Student: The surface this minibinder covers is a proline-rich loop and a neighbouring helical stretch on an N-acetyltransferase domain-containing protein from Xenorhabdus khoisanae.

The target is: MKLTDLYEVTAKNMLKFRRIDSHQDHFFDLINELYNTAFPLHEQRSNQGRLSILGVDNYYLYALIDVDVFIGFIGAWKFEDFFYIEHIAISSSLRGQGYGKRVLDAFCTKHCKVVLEIDPVVDEISSKRLRFYQQCGFVTYEILHHHPSYHPDREPHELVILSYPEQLSELSYQAFKDCLIHQVMKPAYL

The starting binder is: MSEEEIKEIIRKGLEKIQQPLNERAYELKVQAYEEGFTEEIVEKQKIVRAKLKIVLRMKDALD

Predicted complex (target, then binder):
């Protein structure tokens, strides 16, 4: 099989996940602009906090690119048994075009076990978000999770944990909590 | 010395005060995850958060 033939087939059918490991990468500015508008302040790291994790070995900041067009980003952590998506956003001008599902399908296919968090269902918008992730193959963990604050002066907030392709076991949930407090959240307090 | 230079000196001083409070806040969050939210841990968290809120208000006042 020729490498050219394989490359053309894969290039035509796949989104590119470009890892950003330097604030000098031009996609870093596009990611920052989207980050600042896509999440409420209490779900955000400070600017310094975002720079501090950029070089961490198991943190992956991906620019999402479809045929040279920036469509969004994923900020994720690689742990021994799963990937944790900390932040995911699609560019506001490109929402509603199916990119969210395409991105998650590709990410979950490549990494096999994925964990993320969403707001509890309290209205139609949060209900639609839950259904979206369920259609992507995610399953809820029934225990209400208290996510530590990115801000040292604030209390934790409640989130619902979802995992792909199956529900987290109790043991996997405890492993997730350990990774969250000791690796994900620690930089916010430095 | 300019006003902006003076504000920067004060900001850096406040950040040095904040750093050990941030570390303490983190240590208490780890304790709560490992030992549970005991009355003693929760009370210590309230004290650290109150101190941090004061420091943050001072930093905001520089603007």
């Amino acid at each position: 099989m020729k490498l050219t033939d394989l490359y053309e087939v894969t290039a035509k059918n796949m989104l590119k996940f470009r890892r950003i490991d330097s604030h000098q990468d031009h996609f870093f500015d596009l990611i920052n602009e989207l980050y600042n508008t896509a999440f409420p302040l209490h779900e955000q790291r400070s600017n310094q906090g975002r720079l501090s994790i950029l070089g961490v070995d198991n943190y992956y900041l991906y620019a999402l690119i479809d045929v040279d067009v920036f469509i969004g980003f994923i900020g994720a952590w690689k742990f021994e048994d799963f990937f944790y998506i900390e932040h995911i956003a699609i560019s506001s001008s490109l929402r509603g075009q199916g990119y969210g599902k395409r991105v998650l399908d590709a990410f979950c296919t490549k990494h096999c076990k994925v964990v993320l968090e969403i707001d509890p269902v309290v209205d139609e918008i949060s209900s639609k978000r839950l259904r979206f992730y369920q259609q992507c193959g995610f399953v809820t963990y029934e225990i209400l999770h208290h996510h530590p604050s990115y801000h040292p002066d604030r209390e934790p907030h409640e989130l619902v944990i979802l995992s792909y392709p199956e529900q987290l076991s109790e043991l996997s949930y405890q492993a997730f909590k350990d990774c969250l407090i000791h690796q994900v959240m620690k930089p916010a307090y430095l | 010395m300019s006003e902006e230079e003076i504000k920067e000196i004060i900001r850096k001083g406040l950040e040095k005060i904040q750093q050990p409070l941030n570390e303490r806040a983190y240590e208490l969050k780890v304790q709560a995850y490992e030992e549970g939210f005991t009355e003693e841990i929760v009370e210590k968290q309230k004290i650290v958060r109150a101190k941090l809120k004061i420091v943050l208000r001072m930093k905001d006042a520089l603007d």

How do they meet?

Tutor: Binder helix 1 lies against target P148, P152, I181 and Y189, while helix 2 meets the loop around D153. The binder has 63 residues, so every higher number belongs to the target. All structures and binding effects here come from computational prediction, not measurement.

Student: The first mutant has R49H and K53L, in helix 2. R49 rests against D153, R154 and E155, and K53 hydrogen-bonds to the D153 backbone. Is predicted binding weaker or stronger?

Tutor: Weaker, so the starting design remains our baseline. No reliable binding arrangement emerges. Losing two positive side chains beside an acidic loop may be the cause.

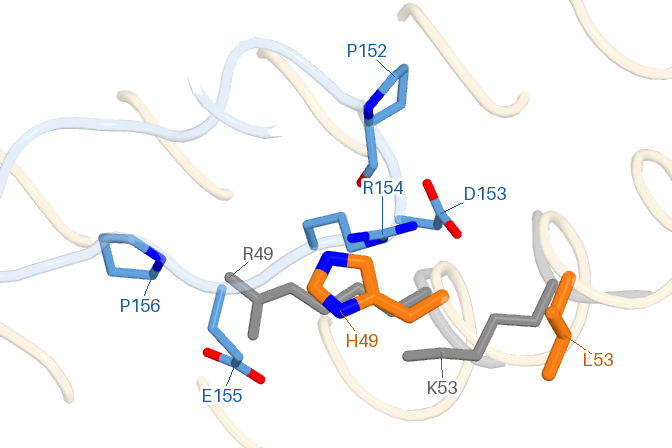
R49H and K53L near target D153, R154 and E155, with old side chains gray, new ones orange and target residues blue. Dashes in these pictures mark polar contacts in a single prediction; some don't hold up in repeat predictions, and the text doesn't count them.

Student: A25 in helix 1 touches P152 and Y189, and R49 lies along the loop. Does A25L with R49K improve binding?

Tutor: No, it is predicted to bind worse, and its placement is uncertain. Lysine keeps the charge, so leucine may be crowding a space suited to alanine.

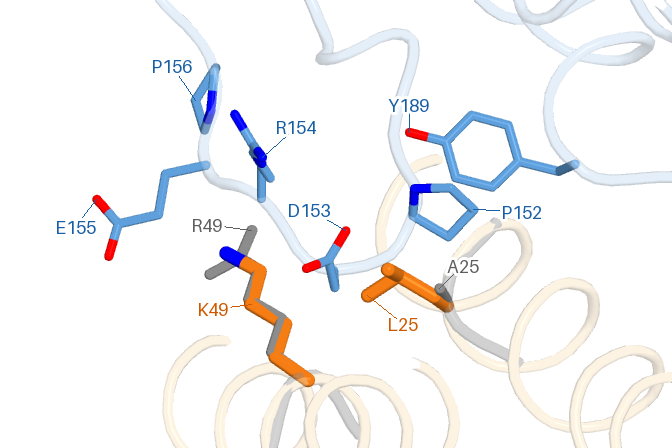
A25L and R49K laid onto the earlier pose, near target P152 to P156 and Y189.

Student: Y33 touches P148 and I181 and hydrogen-bonds to the H146 backbone, while K53 holds D153. Does the mutant with Y33H and K53R bind more tightly than the baseline?

Tutor: Yes, more tightly in the prediction, and both substitutions enter the baseline. H33 sits against K177, D178 and I181, hydrogen-bonding to D178. R53 keeps the D153 backbone bond, while binder K29 loses its bond to the R154 backbone. The smaller polar ring may suit the target helix, though either substitution could supply the gain.

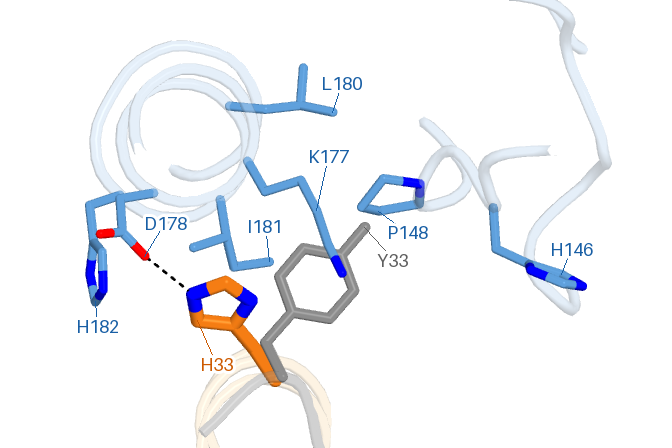
Y33H among target H146, P148, K177, D178 and I181.

Student: R49 contacts D153 through E155, and L52 touches P152 and D153. Is the mutant with R49K and L52T worse at binding?

Tutor: No, it is predicted to be about equivalent, and the baseline stays. K49 touches D153 and forms a salt bridge with E155. T52 touches only D153, while binder A25 picks up P152. These gains and losses may balance.

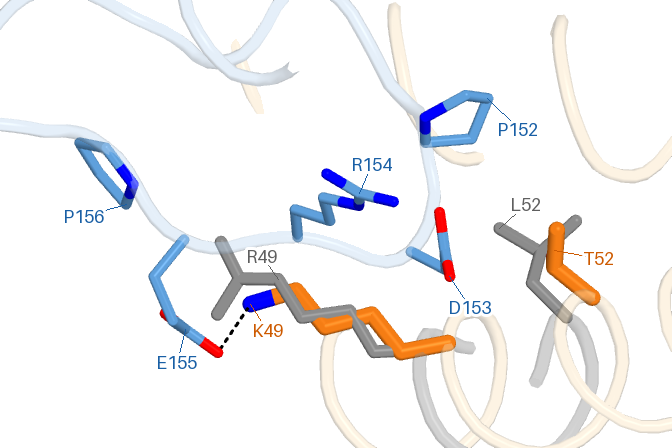
R49K and L52T beside target P152, D153 and E155.

Student: Y26 in helix 1 hydrogen-bonds to the I181 backbone and leans on K186 and Y189, while R49 meets the loop. Weaker or stronger with Y26K and R49K?

Tutor: Much weaker, by prediction, with no dependable fit. R49K was tolerated alongside L52T, which casts suspicion on Y26K. Lysine lacks the ring and hydroxyl, and would bring positive charge near K186.

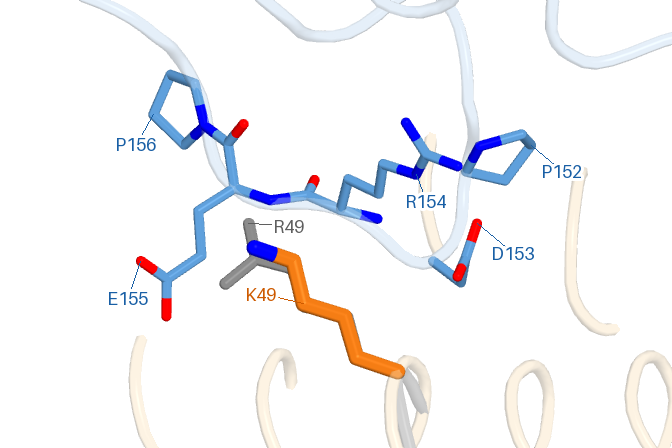
R49K overlaid on the earlier pose, beside target P152 to P156.

Student: Y26 and R53 bond to the backbones of I181 and D153, respectively. Do Y26F and R53Q make the binder bind better?

Tutor: No, computed binding is far worse, and the contacts are unresolved. Phenylalanine keeps the ring but lacks the hydrogen-bonding hydroxyl, and glutamine removes a charge near D153. Either loss could matter.

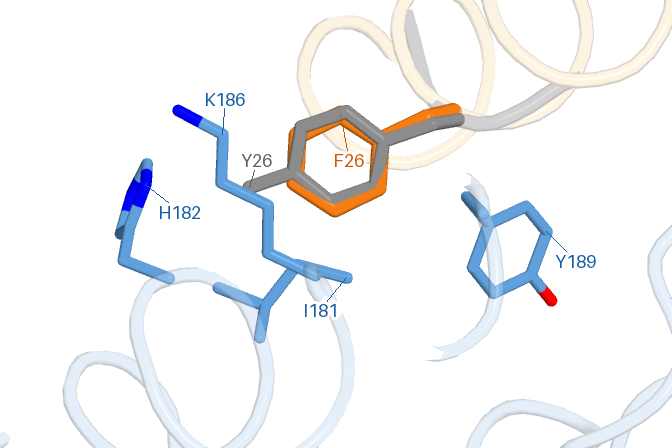
Y26F beside target I181, H182, K186 and Y189.

Student: In this baseline A25 touches Y189, and R49 spans D153 to E155. Do A25Q and R49N give tighter binding?

Tutor: No, it is expected to be far looser, and the binder cannot be placed with confidence. Glutamine may be too large beside Y189, while the short, neutral asparagine may serve the loop poorly.

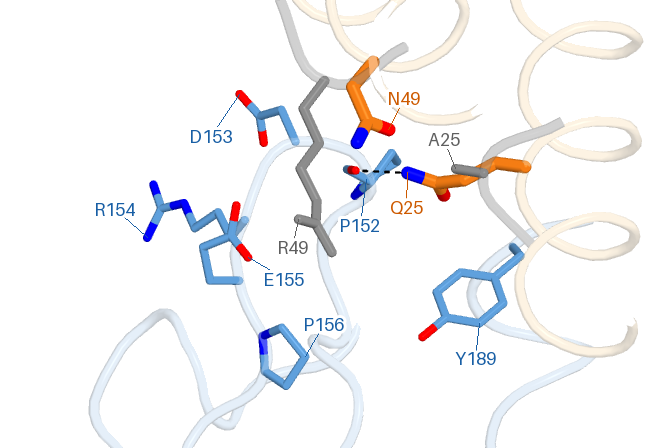
A25Q and R49N near target P152 to P156 and Y189.

Student: A25 meets Y189, and H33 contacts K177, D178 and I181. Is the mutant with A25F and H33Y worse than the baseline?

Tutor: Yes, far worse in the prediction, with no trustworthy interface. Tyrosine gives up histidine's contribution, but it fitted in the starting design, so bulk at position 25 is a plausible further cause.

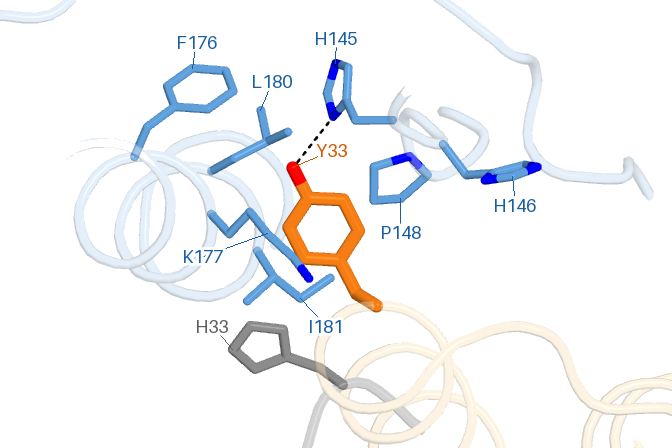
H33Y among target H146, P148, K177 and I181.

Student: R49 lies along the loop, and R53 bonds to its backbone at D153. Weaker or stronger with R49K and R53Y?

Tutor: Weaker, as modelled. K49 again makes a salt bridge with E155, but Y53 finds no lasting contact. Losing that hold on D153 is the likely cost.

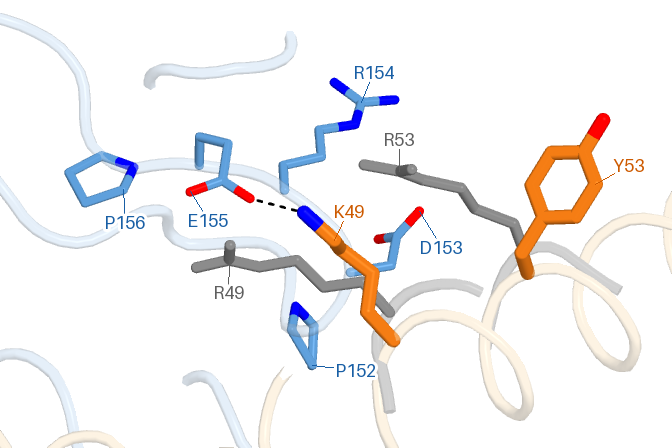
R49K and R53Y beside target D153, R154 and E155.

Student: Y26 engages I181, K186 and Y189, and L56 in helix 2 touches D153. Does binding improve with Y26D and L56N?

Tutor: No, predicted binding drops sharply, leaving no clear bound position. Aspartate probably cannot match tyrosine's reach or broad packing face, and asparagine removes nonpolar surface beside the loop.

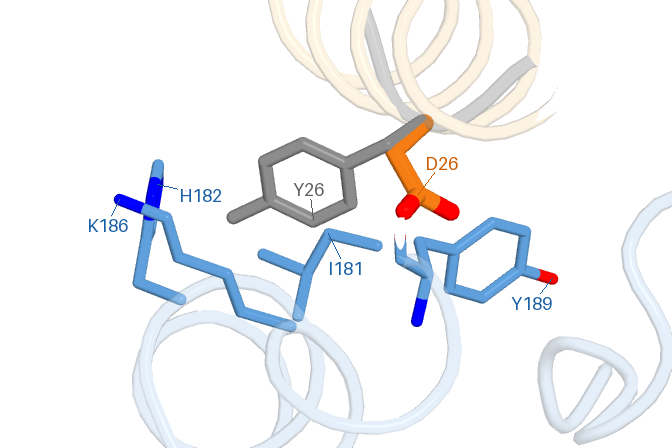
Y26D laid onto the earlier pose, near target I181, H182, K186 and Y189.

Student: K29 in helix 1 touches P148 and hydrogen-bonds to Y189, which Y26 also contacts. Does the mutant with Y26L and K29R bind more tightly?

Tutor: No, far less tightly in the prediction, and its contacts cannot be assigned. Leucine lacks tyrosine's ring and hydroxyl, which may explain the drop, although the larger arginine could also interfere.

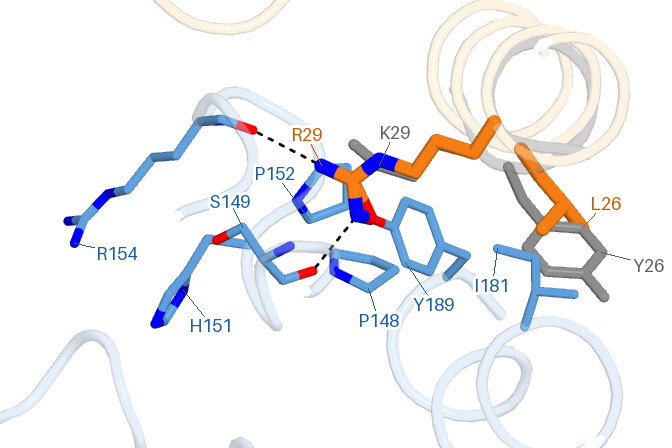
Y26L and K29R near target P148, P152, R154, I181 and Y189.

Student: N22 in helix 1 touches P152, and R49 reaches D153, R154 and E155. Is the mutant with N22L and R49Y worse?

Tutor: Yes, modelled binding is worse. L22 keeps P152, and Y49 keeps D153 and R154 but misses E155. K29 gains P152 and a bond to the R154 backbone, and R53 gains a salt bridge with D153. However, A25 loses Y189, L52 loses P152 and L56 loses D153. The lost packing and charge may outweigh the new bonds.

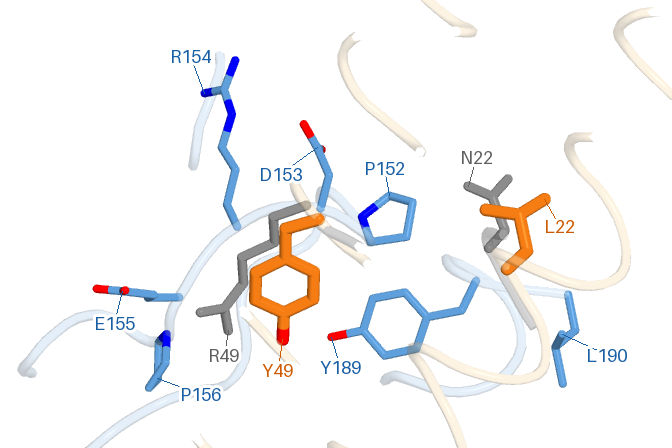
N22L and R49Y near target P152 to P156, Y189 and L190.

Student: E23 in helix 1 only grazes Y189, while R49 rests on the loop. Weaker or stronger with E23G and R49D?

Tutor: Much weaker is the prediction, with no convincing complex. Aspartate may be repelled by D153 and E155, and glycine may destabilize the binder's helix.

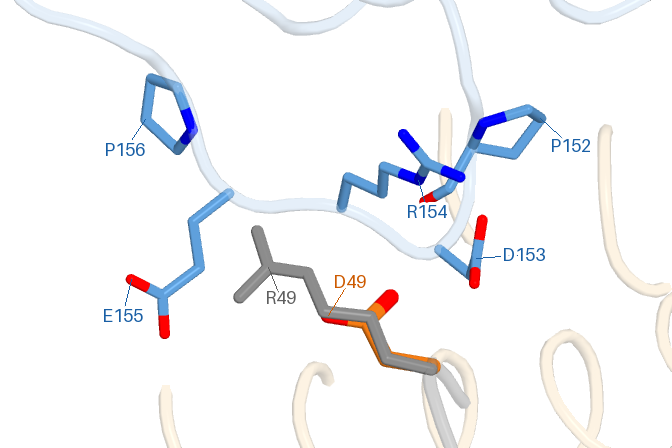
R49D beside target D153, R154 and E155.

Student: V30 in helix 1 sits against H182, and R49 against D153 through E155. Do V30D and R49Q make binding better?

Tutor: No, it is computed to be far worse, and where the binder sits is unclear. Partly burying aspartate in place of valine could be costly, and glutamine lacks arginine's attraction to the acidic loop.

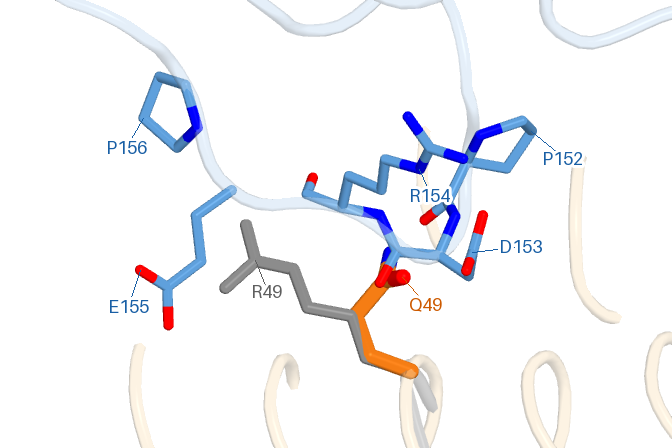
R49Q overlaid on the earlier pose, beside target P152 to P156.

Student: E15 in helix 1 has no consistent target contact, and K29 touches P148 and bonds to Y189. Does the mutant with E15D and K29V bind more tightly than the baseline?

Tutor: Yes, it is predicted to bind far more tightly, and both substitutions are kept. V29 gives up the hydrogen bond but nestles among P148, I181 and Y189. F37, in a binder loop, gains contacts with H146 and P156. A compact nonpolar side chain probably suits this hydrophobic patch better than a long charged one. D15 still has no stable contact, though its contribution cannot be separated out.

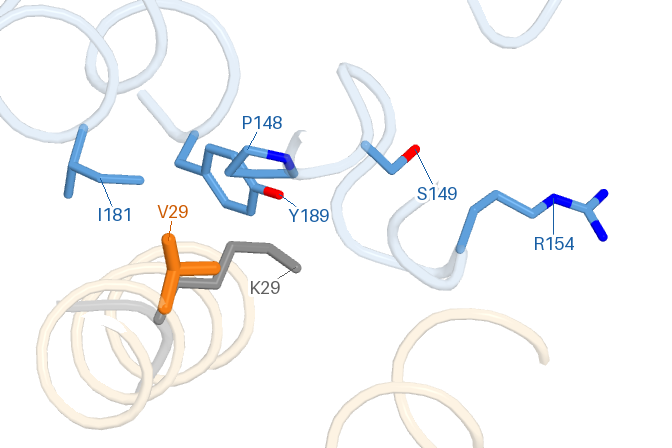
K29V among target P148, S149, R154, I181 and Y189.

Student: Which design comes out best overall?

Tutor: The one carrying E15D, K29V, Y33H and K53R, with a confidently modelled interface and far better predicted binding than the start.

Its sequence is: MSEEEIKEIIRKGLDKIQQPLNERAYELVVQAHEEGFTEEIVEKQKIVRAKLRIVLRMKDALD

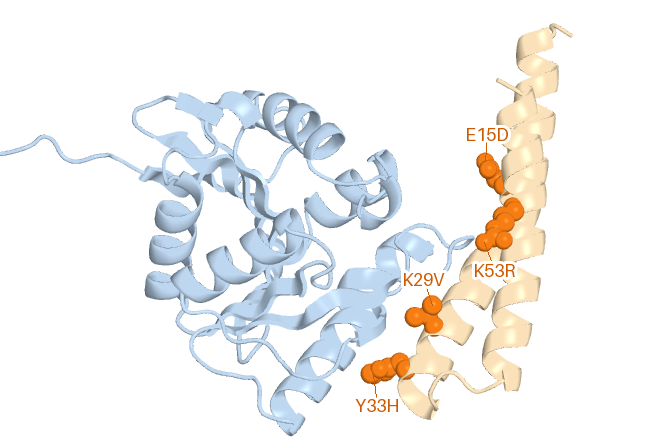
The final complex, with the target pale blue, the binder pale orange and side chains that differ from the start as orange spheres.

Student: What does this target want from a binder?

Tutor: On helix 1, the predictions favor compact, nonpolar valine at 29 against P148, I181 and Y189, and tyrosine at 26 for packing and a bond to the I181 backbone. They also favor small alanine at 25, valine at 30 against H182, and histidine at 33 bonding to D178, with aromatic F37 covering H146 and P156.

On helix 2, they favor long positive side chains at 49 and 53 along the acidic loop, supported by L52 and L56. Lysine at 49 with threonine at 52 appears tolerable.

They disfavor enlarging A25, replacing Y26, putting an acid at 30, or removing the positive charge at 49 or 53. Every mutant pairs two substitutions, so each preference for a single position remains an inference.